# A nanobody against a bacterial plasmid stabilization protein

Target, a bacterial plasmid stabilization protein: MGKFDIVVRPAARQDLKAIYNWISERASPAIAITYVRRIQSSYDALSDFPERGTRRDHLMTGLRTFGIDRRVTIAFRIDGSSVVILRILYGGRDLEGAIAEEKD

Starting nanobody, numbered sequentially along the chain: QVQLVETGGGLVQAGGSLRLSCAASGNTFRIFKMGWFRQAPGKQRELVAAIDIFGDTDYADSVKGRFTISRDNTKGSVYLQMNSLKPEDTAVYYCAARLPDSPGGGFDYWGRGTQVTVSS

In silico complex, binder last:
């Protein structure tokens, strides 16, 4: 089983920055960076096991999601030999709306 | 609390390539940004490249297009691929790390440096 490259889309990168800022303001930068690292470790694991999560083809062909701590949803798809991280949604953010924004 | 060790320096002909590695140990999960600095004899230390936890990079104008910084997100290690090397790139290269709490955005930890010499 070959390794997949992890590609983080701009919207997902901005999502991660927003999570960092929100936690940093309400707790501390130290707590924020630890949590961001945990999120990154979780989706980096997809390089070995990309077919995890729940299929959401009704929202976008090939879309998959999985959750972290019932707080964060990782939305991704497999594109050739890459795993593309589309969005990283914190709390109750609307998955359907966020994915609609990511369609080309 | 964080220790940084550079490897990969050496002597190389102009036009050649080197890959520097920085092994970080200790409390590496707290590192917000890592970078490479260099100092040539008689010159001030200058930023070469930096990468933060989000993957955003910053490069000195003199190395753009020739050098690439990358990191292993899980290990806190950072690498500098240096291509198309010029004699002007000759310097001691230092790995540096910044914690999220650092006032003023300065780097908190520094390695001992590794010599890069580019001969014509």
């Amino acid at each position: 089983m070959g390794k997949f490259d992890i590609v983080v889309r701009p919207a997902a990168r901005q999502d991660l920055k927003a999570i960092y800022n929100w936690i940093s303001e309400r707790a501390s930068p130290a707590i924020a960076i630890t949590y961001v690292r945990r999120i990154q470790s979780s989706y980096d694991a997809l390089s070995d096991f990309p077919e995890r999560g729940t299929r959401r083809d009704h929202l976008m062909t090939g879309l998959r999601t999985f959750g972290i701590d019932r707080r964060v949803t990782i939305a991704f798809r497999i594109d050739g030999s890459s795993v593309v991280i589309l969005r990283i949604l914190y709390g109750g953010r609307d998955l359907e709306g966020a994915i609609a924004e990511e369609k080309d | 609390q964080v220790q940084l060790v550079e490897t990969g320096g050496g002597l190389v002909q102009a036009g050649g390539s080197l890959r520097l590695s920085c092994a970080a140990s200790g409390n590496t999960f707290r590192i917000f940004k890592m970078g490479w600095f260099r100092q040539a004899p008689g010159k001030q230390r200058e930023l070469v490249a930096a990468i933060d936890i989000f993957g955003d990079t910053d490069y000195a104008d003199s190395v753009k297009g020739r050098f690439t910084i990358s990191r292993d997100n899980t290990k806190g290690s950072v690498y500098l691929q240096m291509n198309s090397l010029k004699p002007e790139d000759t310097a001691v290269y230092y790995c540096a790390a910044r914690l999220p709490d650092s006032p003023g955005g300065g780097f908190d930890y520094w390695g001992r440096g590794t010599q890069v010499t580019v001969s014509s």

None of these binders was made or tested, and all structures and binding effects are computed predictions.

## The CDR1 and CDR2 side chains

The first mutant, F32L in CDR1 with G55A in CDR2, scored level with the starting design, which remained the running best. Leucine packed against target Y20 and I33 as phenylalanine had, suggesting that this contact did not require a ring. Alanine, like glycine, only grazed target R13.

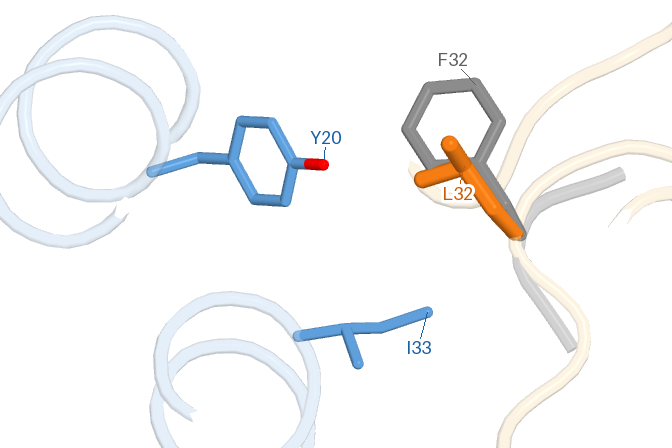
F32L beside target Y20 and I33, with the old side chain gray, the new one orange and target residues blue. These views use one predicted model apiece and draw its polar contacts as dashes; the text follows the consensus of the predictions, so the two can differ.

F54W with D56W, both in CDR2, was predicted to diminish binding sharply. Binder F54 had lain against target L16, K17 and Y20 and made a backbone hydrogen bond to R13, while binder D56 formed salt bridges with target R13 and K17. The mutant could not be placed reliably. Added bulk, the lost negative charge or both may have been responsible.

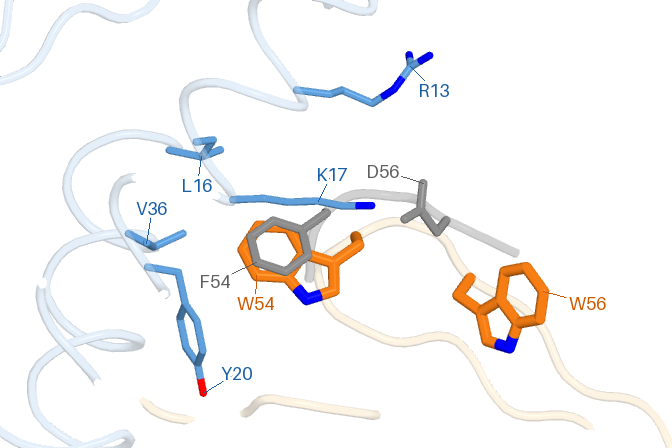
F54W and D56W near target R13, L16, K17 and Y20.

## The loops along the target's P29 to Q40 stretch

Predicted affinity was essentially unchanged by F29M in CDR1 with P100I in CDR3, and neither was kept. Methionine preserved both the packing and the backbone hydrogen bond with target R37. Isoleucine retained proline's contacts with target P29 and I33 and added A30, without evident benefit.

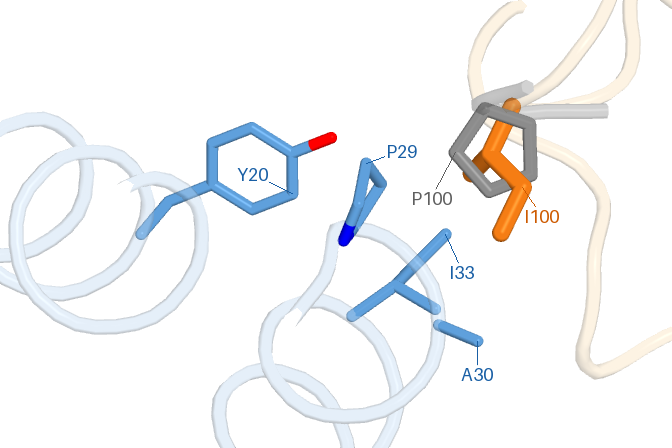
P100I among target P29, A30 and I33.

F29D with the CDR3 mutation D101M also scored about the same as the start and was set aside. Aspartate lost the packing and hydrogen bond with target R37, while methionine settled against target P29, which binder D101 had only brushed. These changes may have cancelled, or neither may have mattered much.

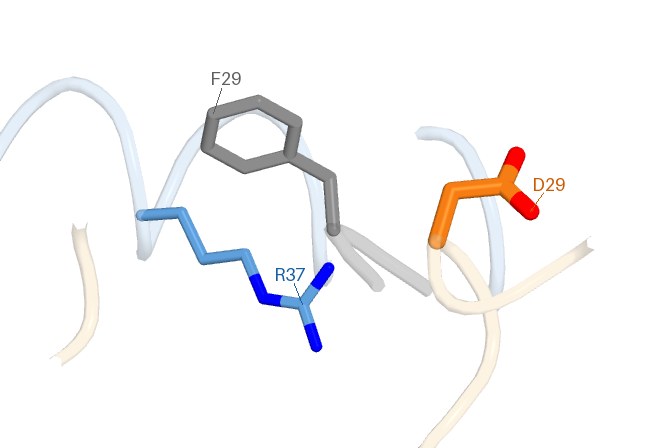
F29D beside target R37.

F29E with R30L, both in CDR1, outperformed the start in silico and became the running best. Glutamate gave up the packing on target R37 but kept the backbone hydrogen bond. Leucine, like arginine, lightly touched target A30 and I33, and now T34 too. The contacts offered little explanation, although both mutations made the loop less positive, which might suit a surface bearing R37.

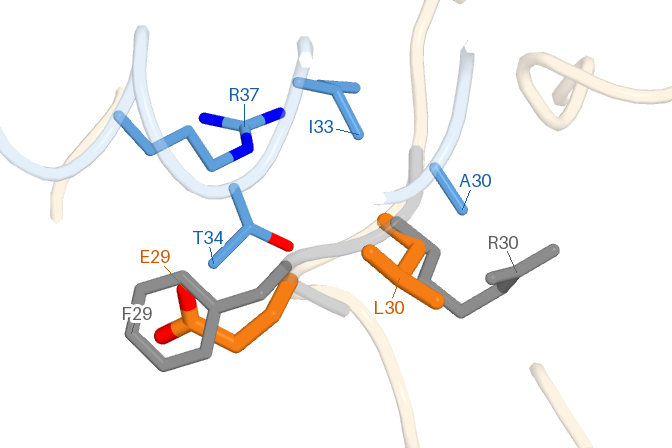
F29E and R30L near target A30, I33, T34 and R37.

E29H with I53A in CDR2 scored below this new running best. Histidine lost the backbone hydrogen bond to target R37. Alanine kept the one to target Q40 but no longer reached I33, as isoleucine had. Either loss could have contributed.

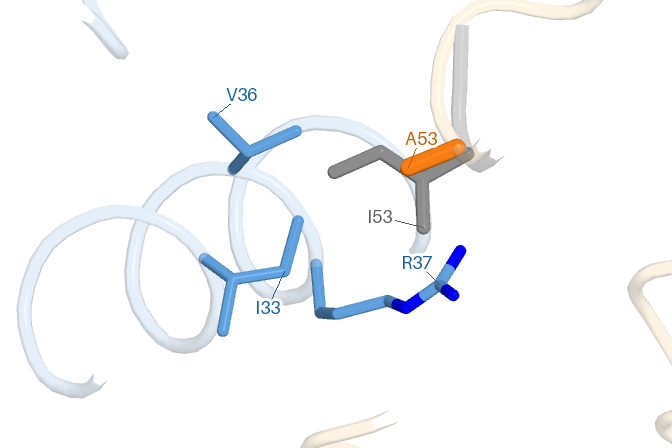
I53A near target I33, V36 and R37.

Predicted affinity was lower with F32Y and I53F. Tyrosine still packed on target Y20 and I33. Phenylalanine retained the hydrogen bond to target Q40 and extended the packing from I33 to V36, R37 and Q40. More contact did not mean a better fit, perhaps because the larger ring crowded the helix or the new hydroxyl was poorly accommodated.

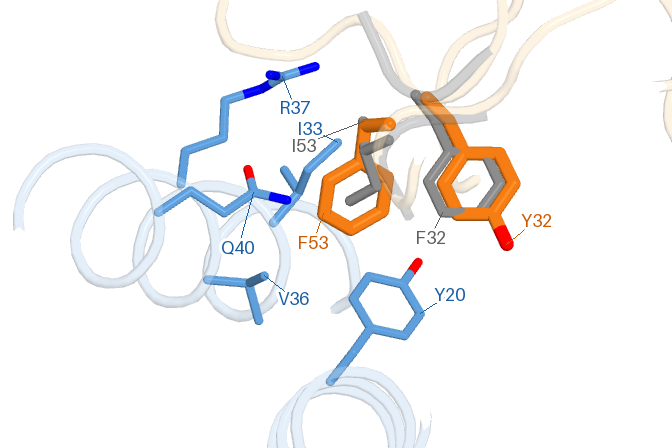
I53F and F32Y against target Y20, I33, V36, R37 and Q40.

## CDR2 at the R13 to Y20 helix, and the flanking loops

F54L with D56S underperformed the running best by a wide margin in silico, and no dependable binding geometry emerged. Leucine lacks the flat ring that had covered target L16, K17 and Y20, and serine cannot form salt bridges with target R13 and K17.

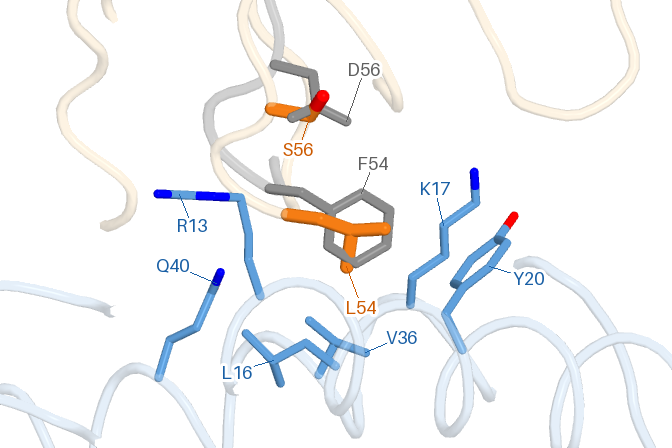
F54L and D56S near target R13, L16, K17 and Y20.

Pairing F54L with D101F also scored far below the running best. Again the complex could not be modelled with confidence, although binder D56 was retained. The shared loss of binder F54 made it the likelier cause, but a bulky ring replacing binder D101, which had been resting on target P29, might also have interfered.

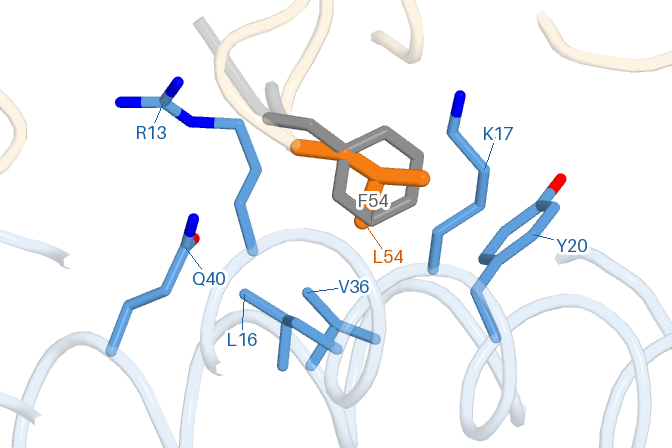
F54L near target L16, K17 and Y20.

L30Y with P100M was predicted to diminish binding greatly. Tyrosine pressed against target A30 and I33, which leucine had only skimmed. Methionine kept proline's contact with target P29 but exchanged I33 for A30. The two larger side chains may have competed for one small patch, and removing proline may have loosened CDR3.

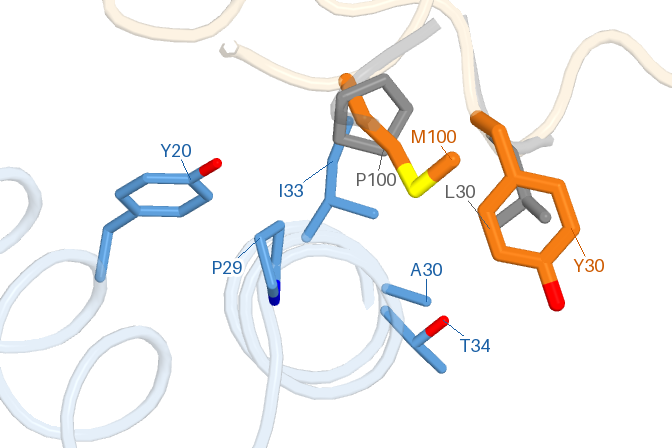
P100M and L30Y around target P29, A30 and I33.

With F54M and P100N, predicted affinity was much lower. Methionine still packed on target L16, K17 and Y20, but the backbone hydrogen bond to R13 vanished, as did binder D56's salt bridge to K17. Polar asparagine held target P29 but lost I33. Binder D101 gained a contact with target Y20, hinting that the nanobody had shifted.

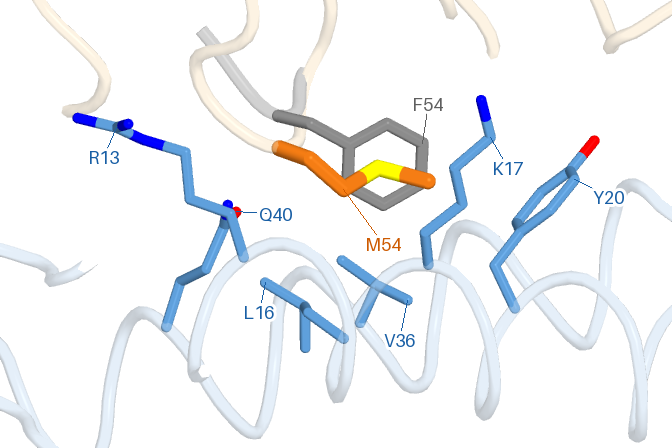
F54M against target R13, L16, K17 and Y20.

I31G in CDR1, combined with I53F, scored far below the running best and yielded no trustworthy placement. Binder I31 and I53 had made backbone hydrogen bonds to target R37 and Q40, respectively. I53F had been compatible with a bound structure before, so the flexible glycine may have unsettled CDR1, though it was never tried alone.

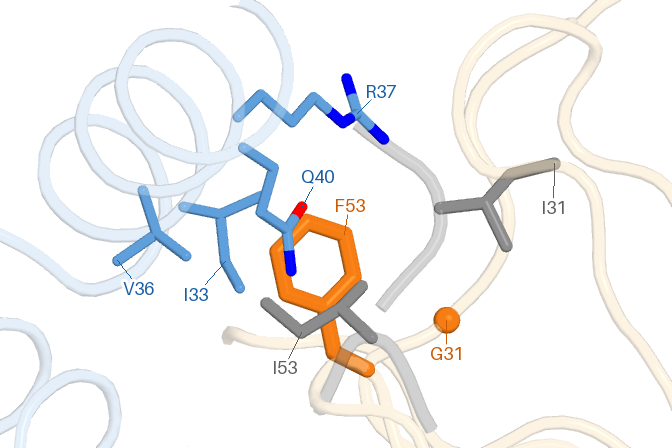
I53F and I31G near target I33, V36, R37 and Q40.

## CDR1 and CDR3 around A30 and R37

E29H with R98I in CDR3 was predicted to boost binding, and both mutations were carried into the running best. This time histidine kept glutamate's backbone hydrogen bond to target R37. Neither arginine nor isoleucine at binder position 98 touched the target consistently, yet binder P100 gained packing on target A30. R98I may have reshaped CDR3 or eased repulsion from the basic target surface, but its share cannot be separated from that of E29H. The result also suggested that I53A had been the liability in the earlier histidine mutant.

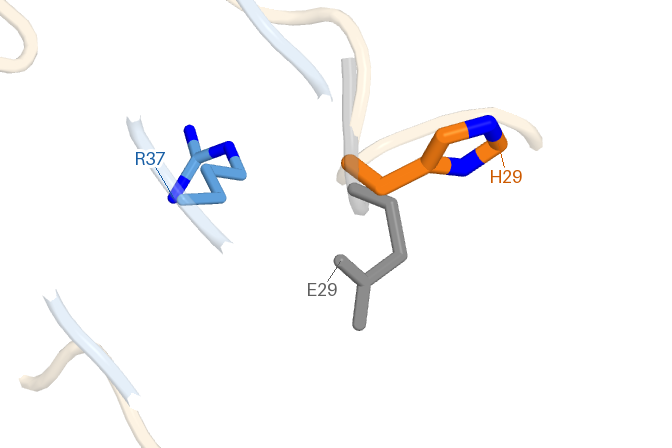
E29H beside target R37.

L30R with P100V markedly underperformed the updated running best in silico. Leucine had by now been packing on target A30, whereas the restored arginine only grazed it, and valine kept target P29 and I33 but lost A30. Binder F32 lost target I33, binder I53 moved from V36 to I33, and binder F54 lost V36. The disturbance apparently spread across the interface.

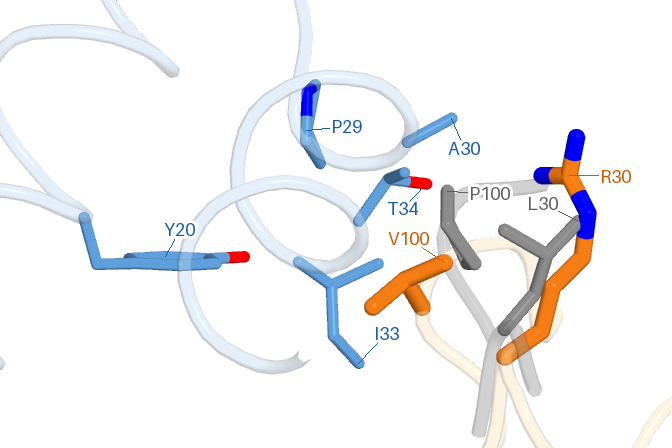
P100V and L30R near target P29, A30 and I33.

## The binder side chains facing Y20

The mutant carrying F32R and F54Y scored well below the running best, a large drop. Arginine retained target I33 but lost Y20. Tyrosine kept the hydrogen bond to target R13 and packed on R13, L16 and K17, but left Y20 and V36, and binder I53 also lost V36. Adding a charge and a hydroxyl plausibly disrupted a largely nonpolar cluster.

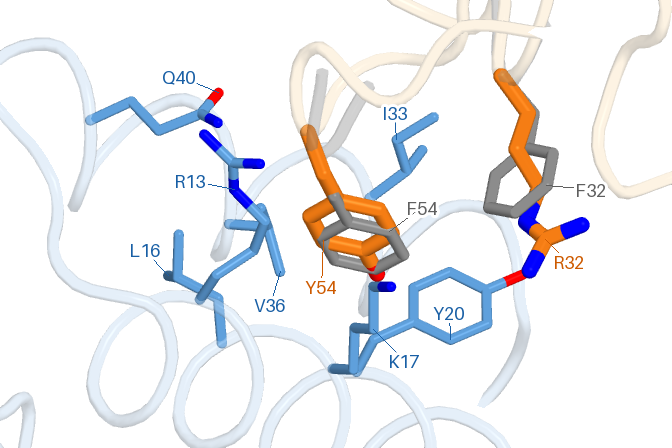
F54Y and F32R among target R13, L16, K17, Y20, I33 and V36.

F32L with G55L was predicted to diminish binding. Leucine at binder position 32 preserved the packing on target Y20 and I33, and leucine at 55, like glycine, scarcely reached target R13. However, binder P100 lost target A30, and binder framework residue R71 came close to the similarly charged target R37. Since F32L had been tolerated alongside G55A, the bulkier residue at 55 was the stronger suspect, although the background had changed too.

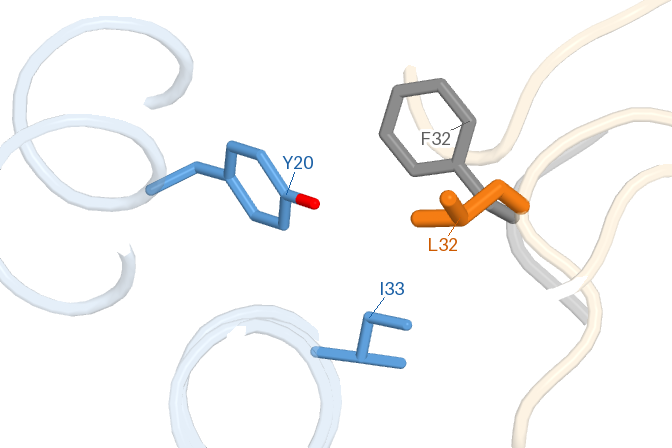
F32L against target Y20 and I33.

Predicted affinity was far lower for F54L with G55L, and no convincing complex was obtained. Binder F54's ring had spanned target L16, K17, Y20 and V36, and the adjacent glycine may have helped the loop turn. All three mutants containing F54L thus lacked a reliable placement, whatever the partner mutation.

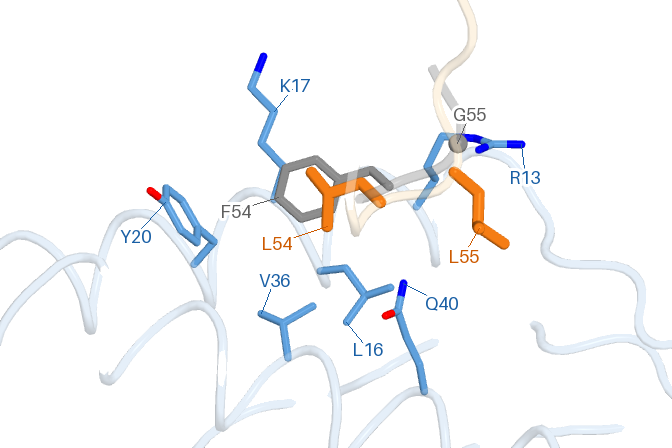
F54L and G55L near target R13, L16, K17, Y20 and V36.

## The whole interface

The best design overall came from the E29H and R98I mutant and differed from the start by F29H, R30L and R98I. It far outperformed the start in silico, although its modelled interface was only moderately confident.

Final nanobody: QVQLVETGGGLVQAGGSLRLSCAASGNTHLIFKMGWFRQAPGKQRELVAAIDIFGDTDYADSVKGRFTISRDNTKGSVYLQMNSLKPEDTAVYYCAAILPDSPGGGFDYWGRGTQVTVSS

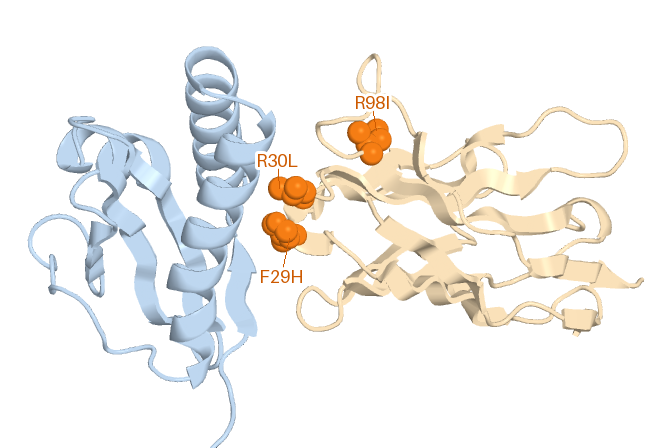
The final complex, with the target pale blue, the binder pale orange and side chains that differ from the start as orange spheres.

Because mutations came in pairs, preferences at single positions are inferences. The predictions most strongly favor phenylalanine at binder position 54, bridging target L16, K17, Y20 and V36, since every mutant that replaced it scored far lower. Beside it, they favor aspartate at 56 to pair with target R13 and K17, and a small residue at 55.

Along the other target helix, they favor moderately sized nonpolar side chains on the binder: phenylalanine or perhaps leucine at 32 against target Y20 and I33, isoleucine at 53 against V36, leucine at 30 against A30, and proline or possibly isoleucine at 100 against P29, A30 and I33. Backbone hydrogen bonds from binder 29 and 31 to target R37, 53 to Q40 and 54 to R13 complete the interface. Binder position 29 accepted varied side chains, while isoleucine is the safer choice at 31.

The predictions argue against arginine at binder positions 30 and 32, and possibly 98, against glycine at 31, and against either shrinking or enlarging 53. They also discourage adding bulk at 30, 55 or 56 merely to gain contact.